Designing a nanobody against a Eubacteriales transcriptional repressor

The target is a transcriptional repressor from bacteria of the order Eubacteriales. The site of interest spans helices, neighboring strands and loops, and offers a mix of hydrophobic, polar and charged side chains.

Target sequence: MADEMLKAKELKTTCRREAILTVLRTAQKPLTAEEVYLAVLPNMHMSVSTAYRTLATLFEKEIVMKEVGQDGKAYFRLNDHRHCHILRCTGCGEVIELSGCPIEPLEKQWAEKTGYQITGHRLELSGLCPKCAAKKDEKPDDK

Starting nanobody (VHH) sequence: QVQLQESGGGLVQAGGSLRLSCAASGNTYIPPEMGWYRQAPGKEREFVAAIYLNGDTDYADSVKGRFTISRDNAKNTVYLQMNSLKPEDTAVYYCASEFGVYWGQGTQVTVSS

Numbering runs sequentially along each chain, not by an antibody scheme. Target residues are always labeled as such, and all others belong to the binder; both chains have a Y52. All structures and outcomes here are computed predictions, and real binding may differ.

1. D56, in CDR2, rests against target S49 and hydrogen bonds to it. Does D56I make a stronger binder, a weaker one, or no difference? A much weaker one is predicted. The variant cannot be placed reliably on the target, possibly because isoleucine offers the serine no hydrogen bond. The starting design stays.

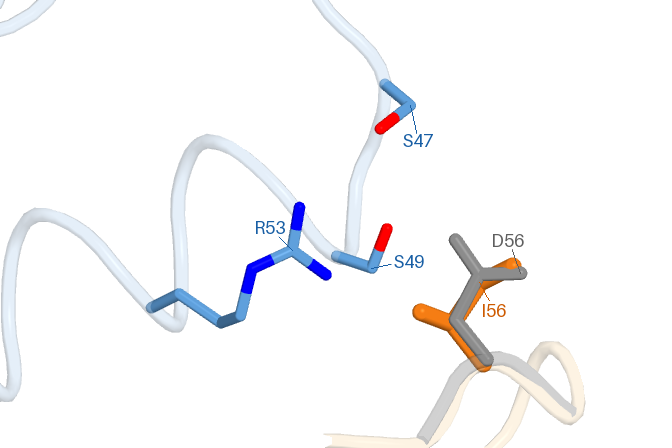
D56I is overlaid on the earlier pose, with the old side chain gray, the new one orange, and target S47, S49 and R53 blue. Dashes in these pictures mark polar contacts in a single prediction; some don't hold up in repeat predictions, and the text doesn't count them.

2. In CDR3, E98 contacts target K73 and A74, hydrogen bonding to the latter's backbone, while V101 lies against target K66, V68 and A74. What verdict describes the effect of E98L+V101I on predicted binding? Decline, and a steep one. No dependable bound arrangement emerges. Losing the hydrogen bond or crowding the strands could each be responsible.

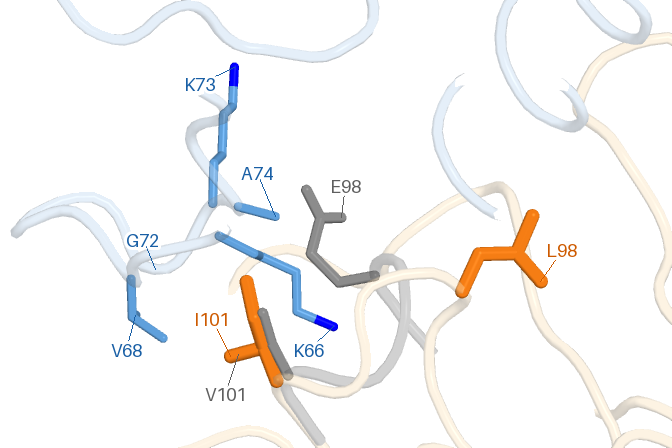
E98L+V101I is overlaid on the earlier pose beside target K66, V68, K73 and A74.

3. F99, in CDR3, sits among target A33, Y52 and F76, and its backbone hydrogen bonds to target K66. Is binding gained or reduced with F99M? Gained, in the prediction. Methionine gives up target A33, keeps the other contacts and reaches target L55 and A56. Binder E33 also meets target Y52, and binder Y52 meets target V48. A flexible side chain may fit this hydrophobic patch better than a rigid ring. F99M is carried forward.

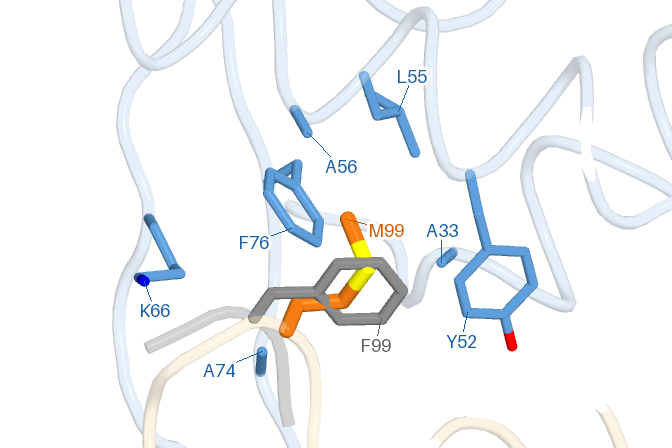
F99M is shown among target A33, Y52, L55, A56 and F76.

4. N54, in CDR2, leans on target V48. How would N54D change the interaction? It is predicted to weaken it greatly. The aspartate hydrogen bonds to the side chain and backbone of target S49, but binder Y52 leaves target V48, and E98 loses its contact with target K73 and its bond to target A74. Those losses may outweigh the local gain, and N54 stays.

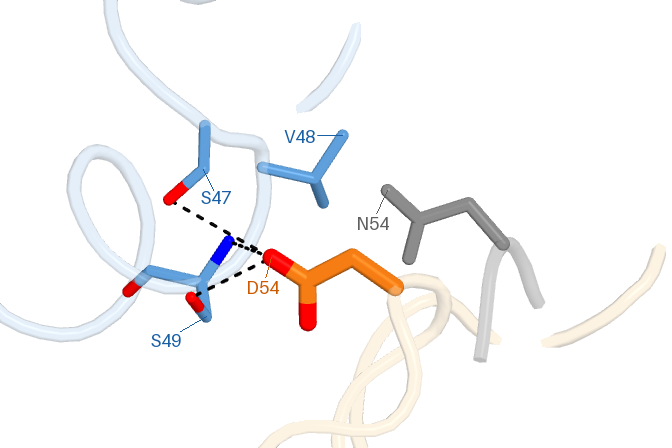
N54D appears beside target S47, V48 and S49.

5. E98 still touches target K73 and A74 and bonds to the alanine's backbone. Is the E98I design a stronger binder, a weaker one, or unchanged? It is computed to be far weaker, with no trustworthy placement. As with the earlier leucine, a hydrocarbon side chain cannot supply glutamate's hydrogen bond, which suggests that polar contact matters here.

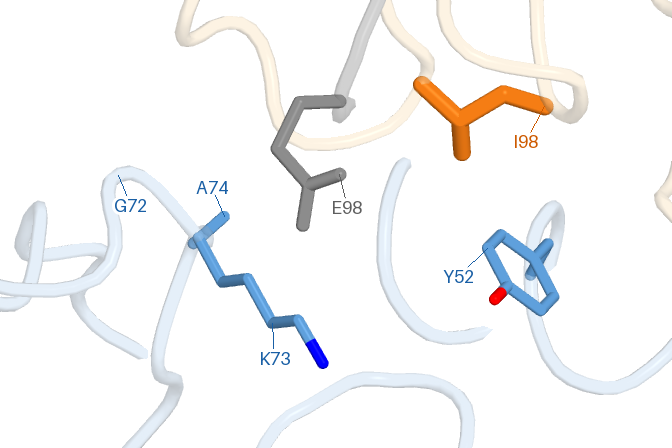
E98I is set on the earlier pose near target Y52, K73 and A74.

6. Binder Y52, in CDR2, lies across target V48, S49 and Y52. What does Y52R bring for binding? Decline, predicted to be large. The complex becomes too uncertain to read contacts from. A flexible, positive arginine probably replaces the ring poorly on this helix, especially with target R53 nearby.

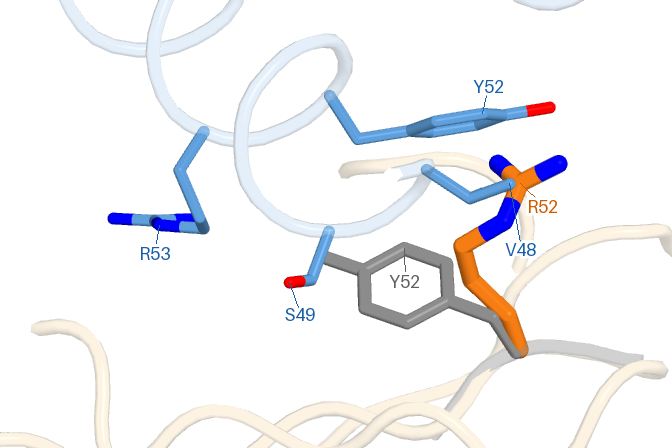
Y52R is overlaid on the earlier pose with target V48, S49, Y52 and R53.

7. P32, in CDR1, only grazes target Y52, and N54 touches target V48. Does P32N+N54D gain or reduce binding? A gain is predicted. The binder shifts, and N32 contacts target V48 and Y52, hydrogen bonding to the tyrosine. D54 keeps target V48 and bonds to the side chain and backbone of target S49. D56 gains a salt bridge to target R53 and E98 a hydrogen bond to target Y52, while Y29 and E98 leave target K73. Since N54D alone fares badly, N32 appears to permit an arrangement that suits the aspartate. Both mutations join the best design so far.

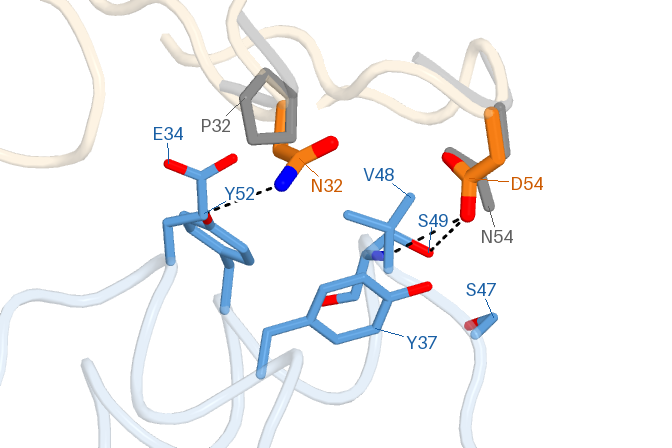
P32N+N54D is shown near target V48, S49 and Y52, with the old binder laid onto the new pose.

8. Binder Y52 touches target S49 and Y52, D54 holds target V48 and S49, and D56 pairs with target R53. What would Y52R+D54S+D56G do to the interaction? It is expected to weaken it severely. No reliable complex results. Removing a ring and two acids while adding a positive charge near target R53 plausibly undoes the grip of CDR2, though no single mutation can be blamed.

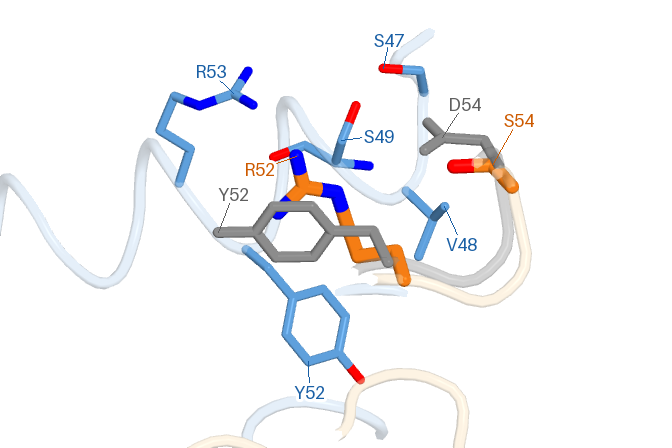
Y52R+D54S is set on the earlier pose beside target V48, S49, Y52 and R53.

9. Binder Y52 and E98 both contact target Y52, and T57 in CDR2 just brushes target R53. Does Y52H+T57N+E98D count as stronger, weaker or unchanged? Much weaker, by prediction, and the binder's position is unresolved. Histidine may cover less of the helix, and aspartate may fall short of the target tyrosine, but these effects cannot be separated from that of T57N.

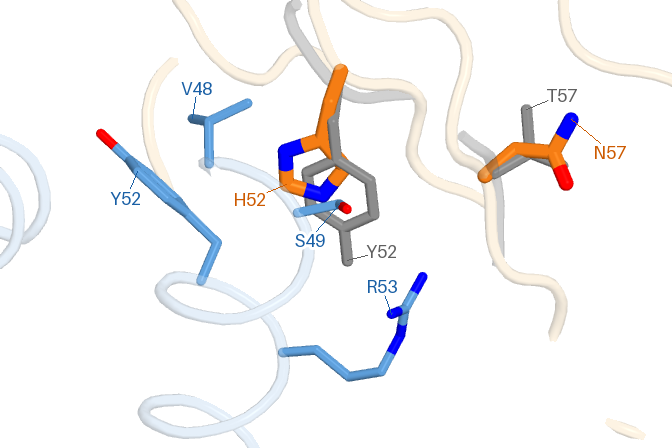
Y52H+T57N is overlaid on the earlier pose near target S49, Y52 and R53.

10. D54 hydrogen bonds to target S49, D56 forms a salt bridge with target R53, and G100 in CDR3 bonds backbone to backbone with target A74. Which word sums up D54Y+D56K+G100P? Decline, with a large predicted loss of binding. No credible placement is found, and each mutation is suspect: tyrosine adds bulk, lysine reverses a charge facing arginine, and proline restricts the backbone and removes its amide hydrogen.

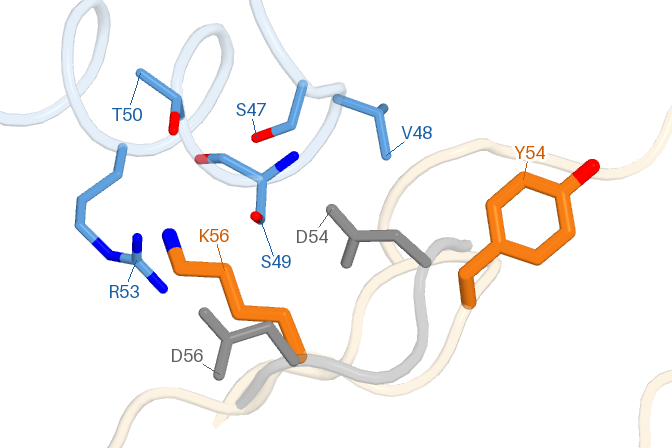
D54Y+D56K is set on the earlier pose with target S47, V48, S49 and R53.

11. D58 in CDR2 forms a salt bridge with target R53, while in CDR3 E98 bonds to target Y52 and Y102 rests on target K73. Is binding gained or reduced with D58E+E98R+Y102T? Sharply reduced, the prediction says. There is no dependable structure to inspect. The charge reversal at position 98 is the most drastic change chemically, but the others may contribute.

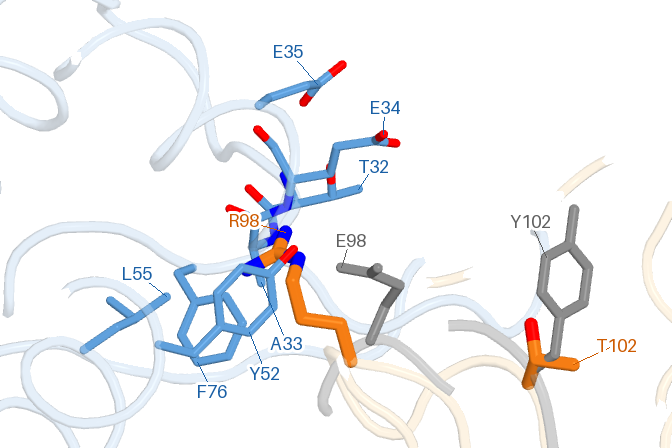
E98R+Y102T is overlaid on the earlier pose near target A33, E34, Y52 and F76.

12. D56 touches target S49 and pairs with target R53. How would D56E alter the interaction? It likely wouldn't, as predicted binding is about the same. Glutamate keeps both contacts, and target R53 now also meets binder Y52 and bonds to the backbone of binder T57. The negative charge seems to matter more than side chain length. The best design so far keeps D56.

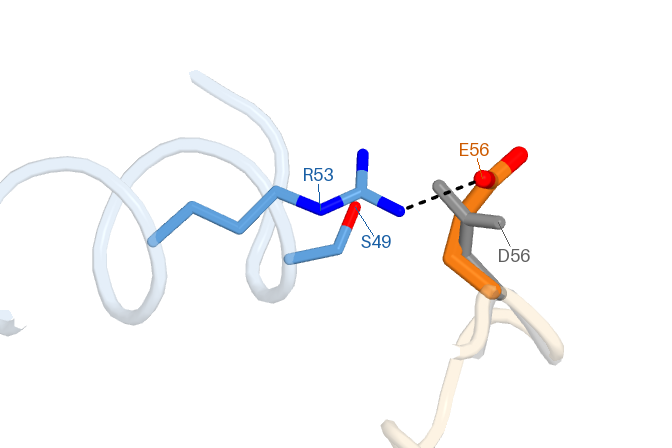
D56E appears with target S49 and R53.

13. Y29, in CDR1, now has no consistent contact, and V101 touches target T32 and K73. Does Y29R+V101I give a stronger binder, a weaker one, or no change? A weaker one is predicted. The binder shifts, with I101 against target K66, V68 and A74 and R29 near the like-charged target K73. N32 abandons target V48 and Y52 for a hydrogen bond to target E34. Repulsion and the displaced N32 could both contribute, and the pair is dropped.

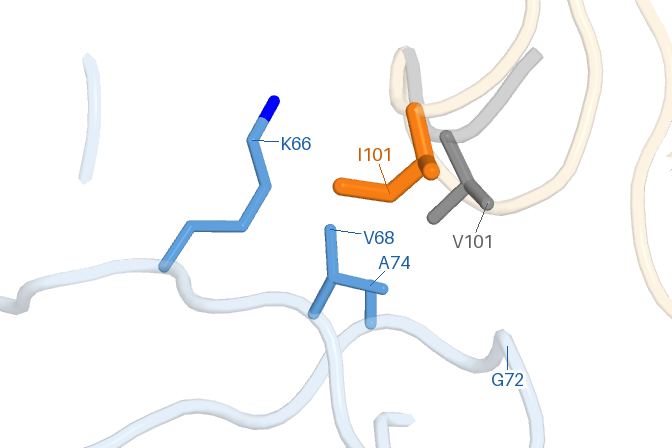
V101I is shown near target K66, V68 and A74, with the old binder laid onto the new pose.

14. Binder Y52 lies on target S49 and Y52, D54 bonds to that serine, and E98 bonds to that tyrosine. What verdict fits the binding effect of Y52W+D54N+E98R? Decline, computed to be severe. The binder cannot be positioned with any certainty. A larger ring, a lost charge and a reversed charge all fall against one helix, and any of them might spoil the fit.

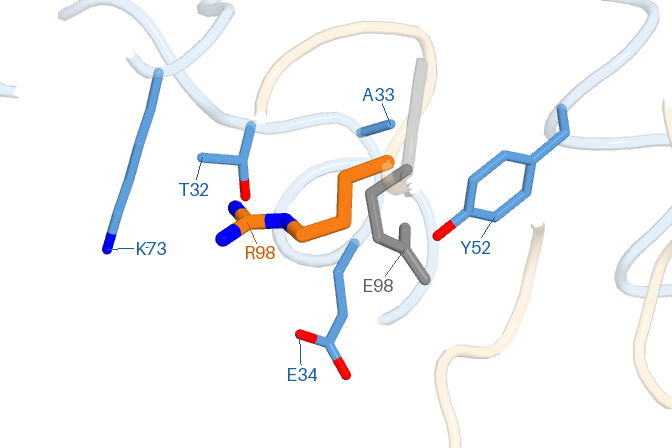
E98R is set on the earlier pose beside target E34, Y52 and K73.

15. D56 contacts target S49 and R53, and V101 contacts target T32 and K73. Does binding rise or fall with D56E+V101I? It is predicted to fall a long way. E56 keeps the salt bridge, while I101 lies against target K66, E67, V68 and A74. Because D56E alone is neutral, V101I is the likely cause, although the contacts do not reveal why.

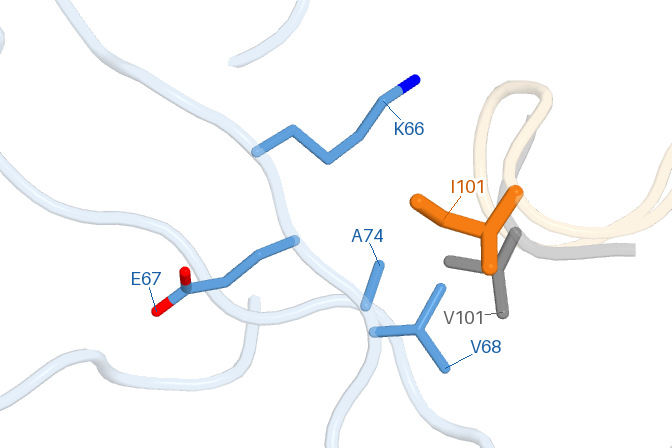
V101I appears with target K66, E67, V68 and A74, with the old binder laid onto the new pose.

16. Y29 lacks a stable partner, D56 pairs with target R53, and Y102 touches target K73. How would Y29R+D56E+Y102P change the interaction? It would strengthen it, according to the prediction. R29 forms a salt bridge with target E34, and E56 keeps its own with target R53, which also gains binder Y52 and T57 as partners. P102 makes no lasting contact, and V101 leaves target K73 and meets target V68. As D56E alone changes little, the benefit may come from the new salt bridge, a reshaped CDR3, or the combination. All three mutations are carried forward.

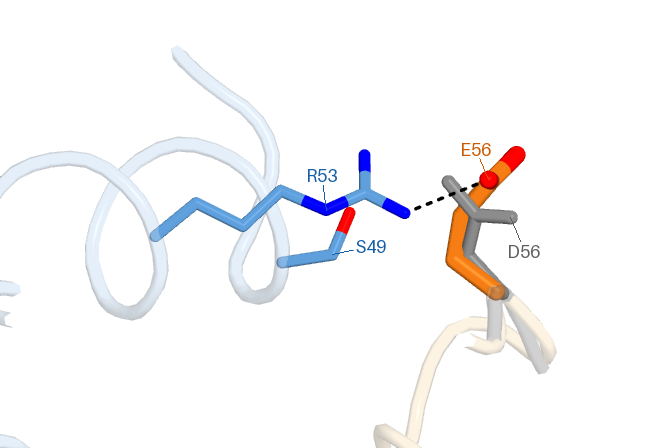
D56E is shown beside target S49 and R53, with the old binder laid onto the new pose.

17. D54 touches target V48 and hydrogen bonds to the side chain and backbone of target S49. Is D54N stronger, weaker or no different? Far weaker in predicted binding. The asparagine merely skims target V48 and the binder shifts. E56 picks up hydrogen bonds to target S47 and S49, but R29 loses its salt bridge and N32 no longer nestles against target V48 and Y52. The carboxylate probably anchors this arrangement by accepting hydrogen bonds from the serine, and D54 stays.

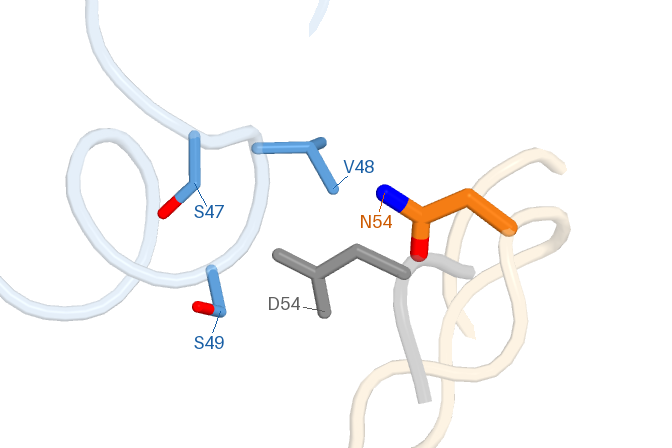
D54N appears beside target S47, V48 and S49.

The best design overall is design 16, which carries Y29R+P32N+N54D+D56E+F99M+Y102P. It is predicted to bind far better than the start, with moderate confidence in the modelled interface.

Final sequence: QVQLQESGGGLVQAGGSLRLSCAASGNTRIPNEMGWYRQAPGKEREFVAAIYLDGETDYADSVKGRFTISRDNAKNTVYLQMNSLKPEDTAVYYCASEMGVPWGQGTQVTVSS

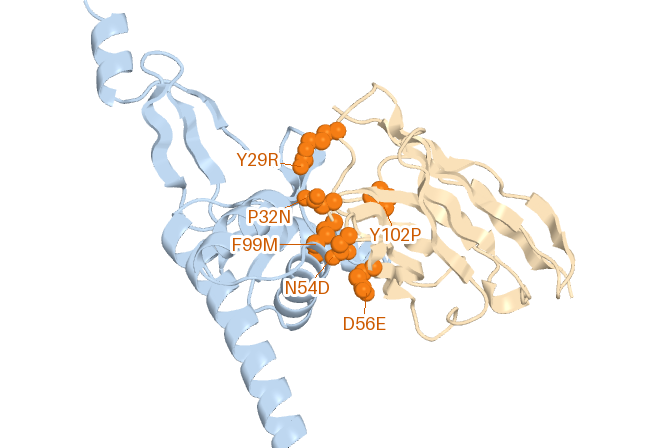
The whole final complex has the target in pale blue and the binder in pale orange, with side chains that differ from the start as orange spheres.

What does this target want from a binder? The predictions favor all three CDRs gathering on the helix that bears target V48, S49, Y52 and R53. In CDR3, they favor a flexible, hydrophobic methionine at 99 against target Y52, L55, A56 and F76, and a glutamate at 98 to hydrogen bond with that tyrosine. In CDR2, they favor tyrosine at 52 and acids at 56 and 58 facing target R53, with either acid serving at 56. Aspartate at 54 engages target S49, but helps here only alongside asparagine at 32 in CDR1. Arginine at 29, reaching target E34, and proline at 102 are supported only as part of a combination.

The predictions disfavor hydrophobic replacements for the acids at 56 and 98, arginine at 52, isoleucine at 101, and a return to asparagine at 54 once N32 is present. Designs that reverse the charge at 56 or 98 also fare badly, though always with other mutations present. Above all, a new contact seems to help only when the rest of the interface can accommodate it.